Mutating a minibinder against bacterial signal peptidase I

The target is a bacterial signal peptidase I, the enzyme that cuts signal peptides from exported proteins. The sequence used here may represent just one domain of it.

Target sequence: MKTLLSFLQGCVNVLFSARYRVEGDSMLPSLAHGESVLVVRTRFRWNRLRKGDVALFERPGAAGGTYIKRVAGLPDEDLSVEGREWFNGPDEYFFLGDNRADSEDSRTFGPVSAGLIKGRVWFRCWPPTRWRPIGRS

Starting binder sequence: NGSSPEDEALYPEYSREYAEALAEAKKQRAIAIETGDFESPEYKRARAEKRRVMKKYKRVKRRVERARARQ

Predicted starting complex, target first:
Amino acid sequence: MKTLLSFLQGCVNVLFSARYRVEGDSMLPSLAHGESVLVVRTRFRWNRLRKGDVALFERPGAAGGTYIKRVAGLPDEDLSVEGREWFNGPDEYFFLGDNRADSEDSRTFGPVSAGLIKGRVWFRCWPPTRWRPIGRS
Amino acid sequence: NGSSPEDEALYPEYSREYAEALAEAKKQRAIAIETGDFESPEYKRARAEKRRVMKKYKRVKRRVERARARQ
């Protein structure tokens, strides 16, 4: 029955998802430029981000922009990333790109408030030959 | 053990205390980055105080949230 439950959960997720196109190389090899993903809302407790999830969010600060990165740090967590200590507050997440060398992420702009998070990236839906859930890592 | 009236009263108090300690730790971190000195007494004290208060806060938060989830 796990397969049936997983299918039903996928159907619910699609109903509450929006499609976005990946731009840039910061999530290689997990997501490539030009691929499309489904982003499900994380507004409620059952959809809150966990460490290793991939999220879509607005960049903090005046520069703006929409980013896709992986959760490396949760709220109320202290982290050490590349020898530097960070303090996440009660509603803050720390994000890193999978392509560390070619990623502008929380190492540059710091933790990201939950209010800036648009949703969890959970499925690659384009191209059709590469449909698959986006795993935690 | 479920949430007590004492825990419900402590939660906002500890939340405020934690917010203040966190703000000070972030401030001292910003100073440490600008100066390049992560060994200053000010940074170390702010970090230690934030960790102490964070432990208290998390304990009360967990107890309150667990009790509320049972309803």

The site is a stretch of strands and loops where the target's W86, F87 and P90 lie among acidic residues (D76, D78, E85 and E92) and the basic R84. The binder has 71 residues and meets this surface with two helices. From helix 1, Y18 contacts target D76 and P90, A25 rests on F87, K26 pairs with E92, and R29 lies against W86 and F87. From helix 2, Y43, R47, K50, R51, K58 and K61 face target D76, D78, E85 and F87.

All structures and outcomes described here are model predictions, with no experimental measurement behind them. Each design is made from, and compared with, the best one so far, called the working design.

1. Scoring R29K with K61G suggests far poorer binding to the target. In the working design, binder R29 on helix 1 lies against target W86 and F87 and hydrogen bonds to the E85 backbone, though it sits near the like-charged R84. Binder K61 on helix 2 forms a salt bridge with target D76. Lysine keeps the charge at 29 but lacks arginine's flat, hydrogen-bonding guanidinium group, while glycine removes the charge at 61 and tends to loosen helices. Either could matter, but the variant cannot be placed reliably on the target. Both mutations are dropped.

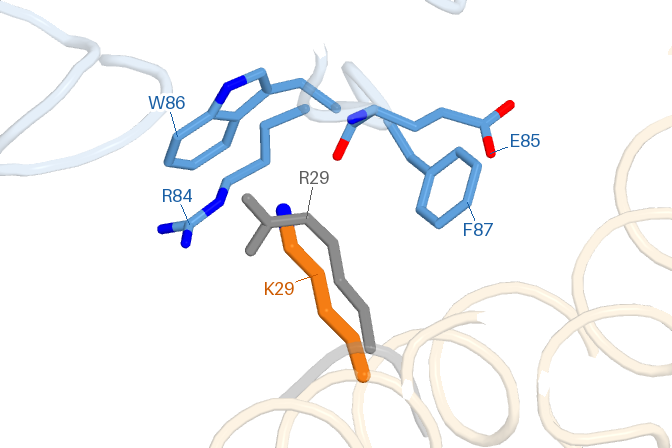
R29K laid onto the earlier pose beside target R84, E85, W86 and F87, with the old side chain gray, the new one orange and target residues blue. The close-ups each come from a single predicted structure, whose polar contacts are dashed; the discussion ignores those that don't recur across predictions.

2. With R29Y and M54F, the binder is predicted to hold the target much more loosely. Tyrosine at 29 keeps the hydrogen bond to the target's E85 backbone and the contact with F87, but gives up W86 and the positive charge. On helix 2, phenylalanine at 54 rests against target D76, which methionine only grazes. Elsewhere, binder A25 leaves F87, K26 loses its salt bridge with E92, and Y43 loses its hydrogen bond to E85. These losses may outweigh the new packing, and neither mutation is kept.

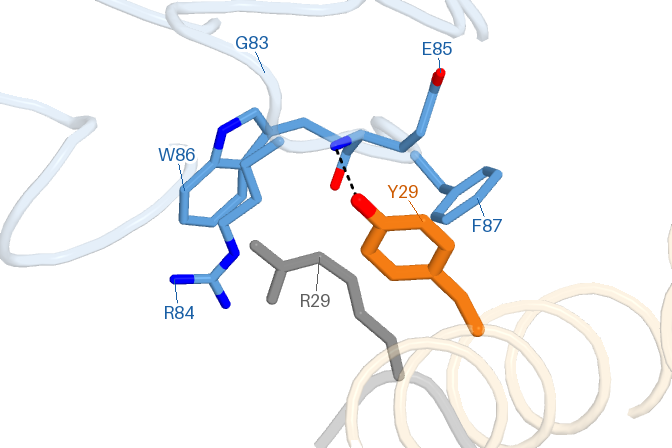
R29Y with target residues G83 through F87.

3. If Y57W is introduced, binding is expected to improve. Binder Y57 on helix 2 only brushes target D76 and P90, and the tryptophan makes no lasting target contact, so the benefit appears indirect. The binder shifts: its R29 leaves the target's R84 and E85 backbone, gaining a hydrogen bond to the F87 backbone and a salt bridge with E92. Binder L22 also settles on target P90, while Y18 stops packing against D76. Trading a repulsive neighbor for an attractive one plausibly helps, although the contacts do not show why tryptophan causes the move. This becomes the working design.

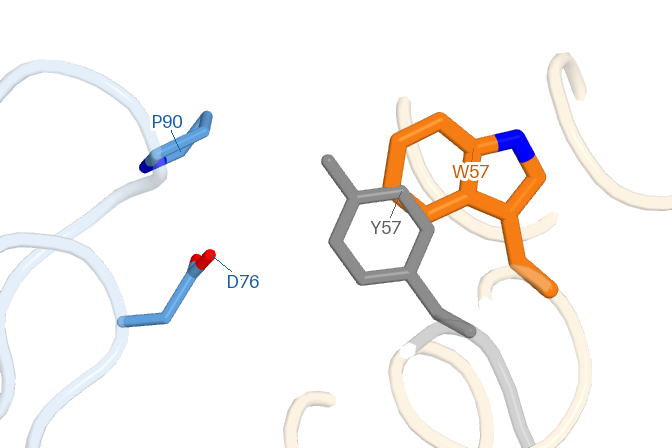
Y57W with target D76 and P90.

4. For R29F with R47W, the computed verdict is a large loss. Binder R29 now touches target W86, F87 and P111 alongside its new polar bonds, and R47 on helix 2 lies along E85 and F87. Aromatic rings might seem suited to an aromatic patch, but these two remove positive charges facing an acidic surface, and phenylalanine can make neither of R29's polar bonds. No dependable pose emerges to test that reading, and the working design stands.

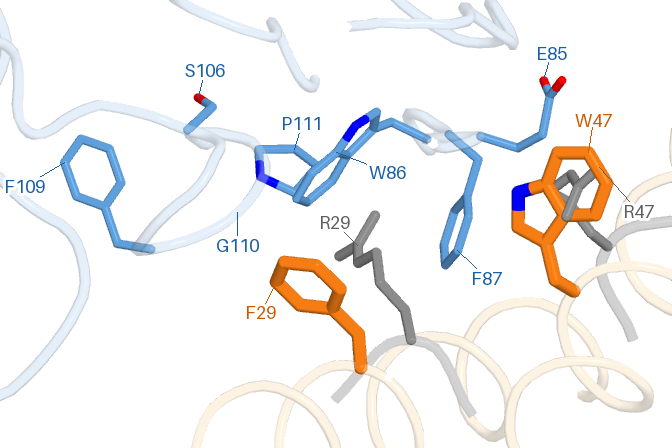
R29F and R47W with target residues including E85, W86, F87 and P111.

5. Under Y18L and K26W, the modelled interface becomes much weaker. Both positions are on helix 1, where Y18 hydrogen bonds to target D76, and K26 leans on F87 while pairing with E92. Leucine has no hydroxyl and tryptophan no charge, so the pair probably sacrifices links to both acids. The new contacts are unknown because the binder's placement is uncertain. Neither mutation carries forward.

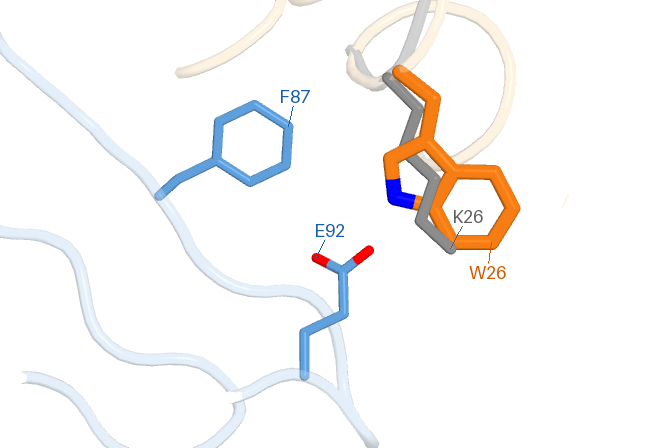
K26W laid onto the earlier pose beside target F87 and E92.

6. Scoring E17L suggests essentially unchanged binding. This helix 1 position has no consistent contact with the target as either glutamate or leucine. The pose nevertheless moves, bringing binder Y18 and L22 onto target F87, while L22 leaves P90, R29 stops packing against F87, and K26 loses its salt bridge with E92. The gains and losses seem to cancel, and E17 stays.

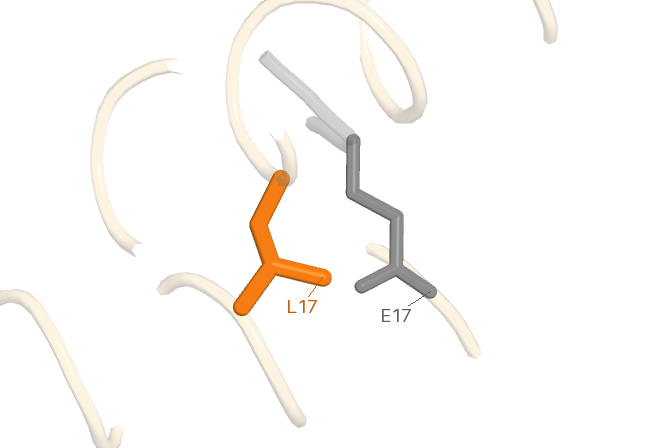
E17L with the old binder laid onto the new pose and no target residue near enough to draw.

7. Carrying P12A and M54R, the binder is predicted to bind more loosely. Position 12 on helix 1 stays off the target before and after. Arginine at 54 replaces methionine's simple packing against target D76 with a hydrogen bond to its backbone and a salt bridge with D78. However, the binder shifts, L22 leaves target P90, and R29 returns toward R84, losing its polar bonds to F87 and E92. An attractive local pairing may thus come at a greater cost elsewhere. This design is set aside.

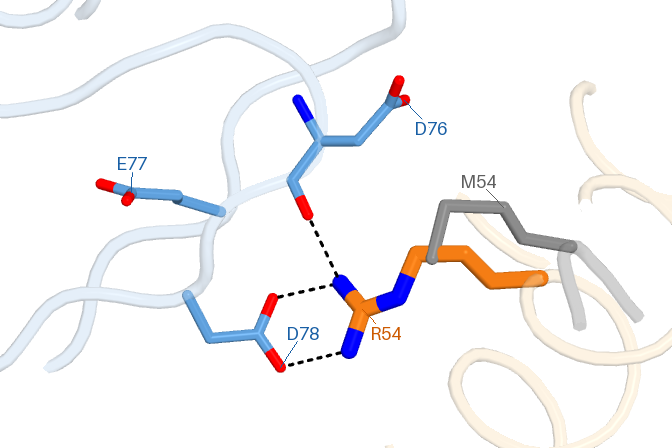
M54R with target D76, E77 and D78.

8. If F38L is introduced, binding is expected to weaken sharply. Binder F38 sits in a loop and rests against target R84 and W86, both good partners for an aromatic ring. The smaller leucine holds neither. The pose shifts, and binder R29 trades its bonds to target E92 and the F87 backbone for its original place near R84, while L22 leaves P90. This single mutation suggests that the loop's ring helps position the whole binder, and F38 is retained.

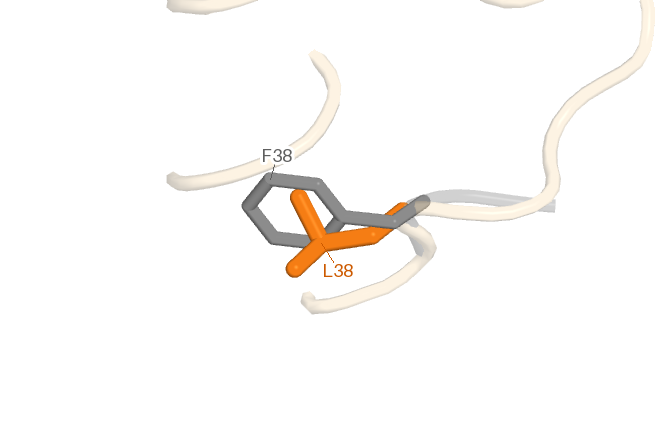
F38L with the old binder laid onto the new pose and no target residue within drawing range.

9. R29S with E39I is scored as a large predicted loss. Serine at 29 touches target F87 and hydrogen bonds to the E85 backbone, but lacks arginine's reach to W86, P111 and E92. In the loop, binder E39 only skims target G83, and isoleucine finds no stable partner. As the pose moves, binder I33 also loses target W86, and F38 loses R84. The missing arginine is the likelier cause, though the mutations are not tested apart. Both are discarded.

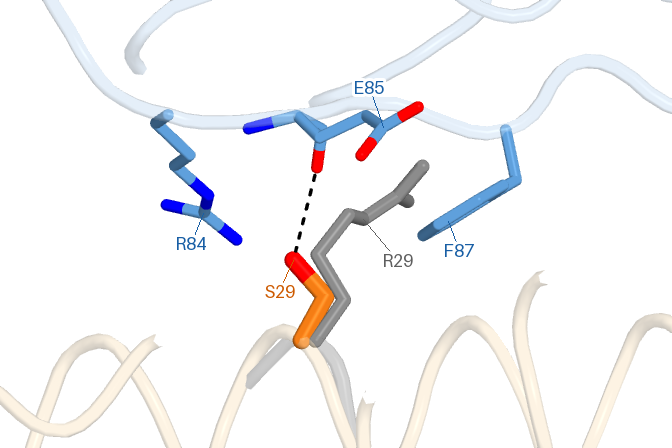
R29S with the old binder laid onto the new pose, beside target R84, E85 and F87.

10. Under K26D, the interface is predicted to become far weaker. Binder K26 offers a long hydrocarbon stem to target F87 and a positive tip to E92. Aspartate is short and negative, and the variant yields no trustworthy pose. Since design 6 loses the same salt bridge without a clear penalty, repulsion from E92 or lost packing may matter beyond the missing bridge. The working design keeps K26.

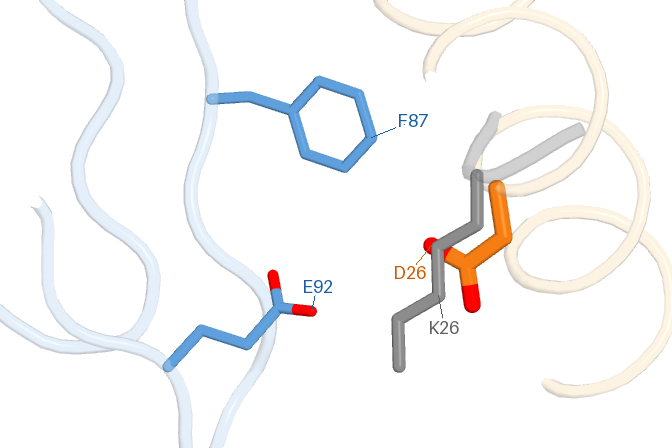
K26D laid onto the earlier pose beside target F87 and E92.

11. Scoring P12A with K50R suggests better binding. On helix 2, binder K50 touches target F87 and hydrogen bonds to the N88 backbone. Arginine keeps the F87 contact and exchanges that bond for a salt bridge with D78, a good chemical match for an aromatic ring bordered by acids. Position 12 still makes no steady contact, but replacing proline with alanine could stabilize helix 1. Neither mutation is tested alone, so the credit cannot be divided. Both join Y57W in the working design.

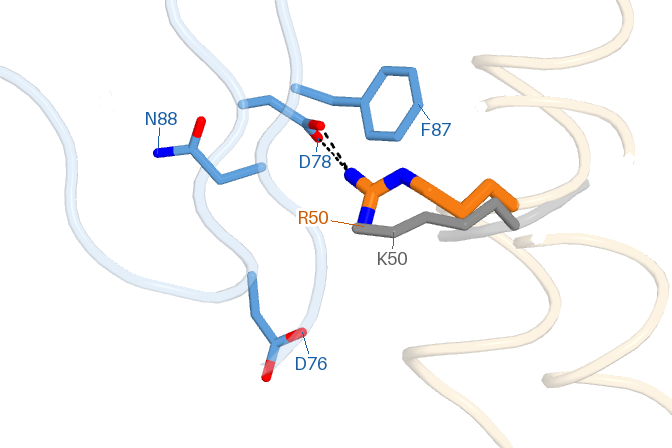
K50R with target D76, D78, F87 and N88.

12. With L22V and A25M, the modelled grip on the target is much looser. Both helix 1 positions keep their partners, with valine on target P90 and methionine on F87. Yet binder Y43 and R47 on helix 2 lose their packing against F87. The longer methionine may crowd them away from the ring, although the smaller, less helix-friendly valine could also contribute. Neither is adopted.

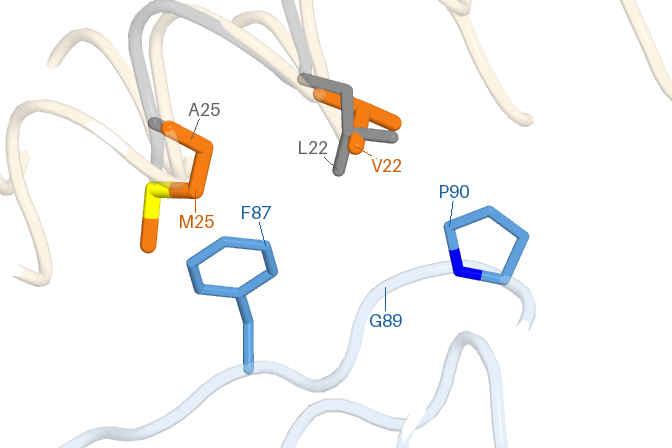
L22V and A25M with target F87, G89 and P90.

13. If I33Q is introduced, predicted binding stays about the same. Isoleucine and glutamine at this helix 1 position both lie against target W86. The contact apparently tolerates a polar side chain with enough length to meet the ring. With no clear gain, I33 remains.

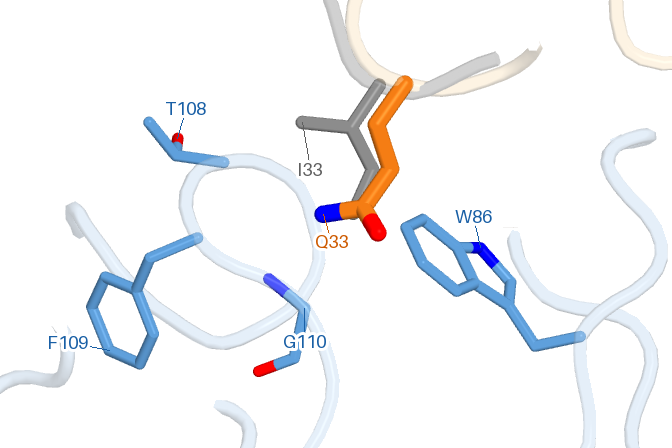
I33Q with target W86, T108, F109 and G110.

14. For E39R, the computed verdict is neutral. Glutamate and arginine at this loop position each make only glancing contact with target G83. Reversing the charge probably matters little because neither side chain has a charged partner on the target. The mutation is not kept.

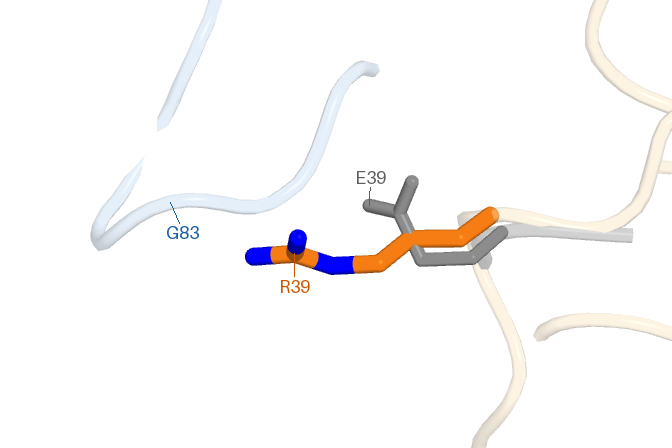
E39R with target G83.

15. Under L22F and F38V, the predicted interface becomes weaker. Phenylalanine at 22 extends leucine's contact with target P90 to F87 and G89, valine at 38 still touches R84 and W86, and binder I33 gains target F109. Against that, binder Y18 and Y43 lose their hydrogen bonds to target D76 and the E85 backbone, and K26 comes off F87. The added packing may not repay those losses and the removal of the loop's ring. The working design is unchanged.

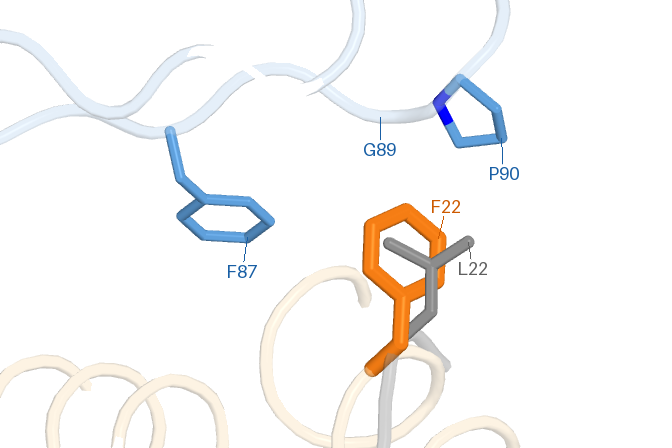
L22F with target F87, G89 and P90.

16. Scoring R45E suggests little change in binding. Although it lies on helix 2, position 45 has no persistent target contact with either side chain. That probably explains why it tolerates an acid when position 26 does not. R45 stays in place.

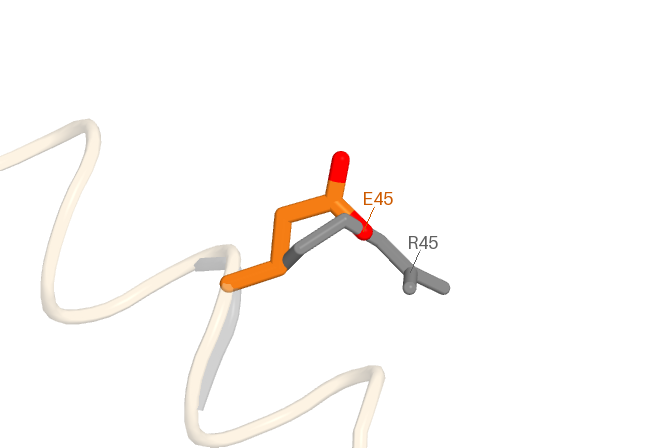
R45E, with no target residue close enough to draw.

The best design overall is design 11, which carries P12A, K50R and Y57W. It is predicted to bind far better than the starting binder, and its interface is modelled with confidence.

Final binder sequence: NGSSPEDEALYAEYSREYAEALAEAKKQRAIAIETGDFESPEYKRARAERRRVMKKWKRVKRRVERARARQ

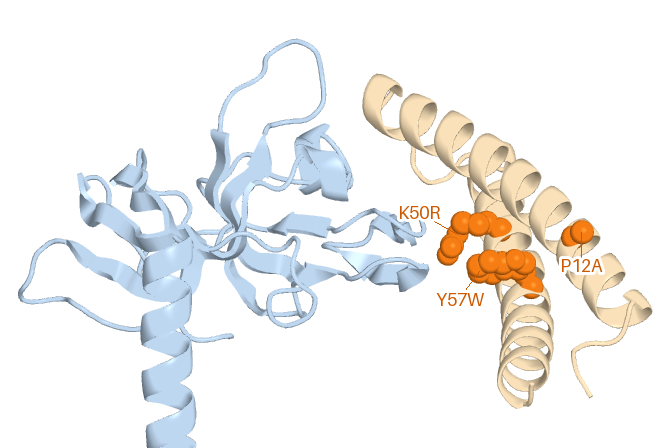
The final complex, with the target pale blue, the binder pale orange and the side chains that differ from the start as orange spheres.

The predictions favor a binder that surrounds target W86 and F87 while offering long, positive side chains to the neighboring acids. Binder K26 and R29 both touch F87 and pair with E92, and R50 does the same with F87 and D78. Binder R51 and K58 add salt bridges to D78 and D76, while Y18 and Y43 supply hydrogen bonds. For packing, the favored arrangement has an aromatic F38 against target R84 and W86, L22 on P90, R47 along E85 and F87, and a small A25 that appears to leave room around F87. Tryptophan is favored at 57, apparently through its effect on the pose.

The predictions disfavor an acid at binder position 26 and smaller aliphatic residues at 38. Every design that replaces R29 also fares far worse, though each carries a second mutation. The changes tried alone at 17, 33, 39 and 45 make little difference. Designs that add bulk at 22 or 25, or new contacts at 54, lose established interactions elsewhere, so a promising contact is best judged by what happens across the whole interface.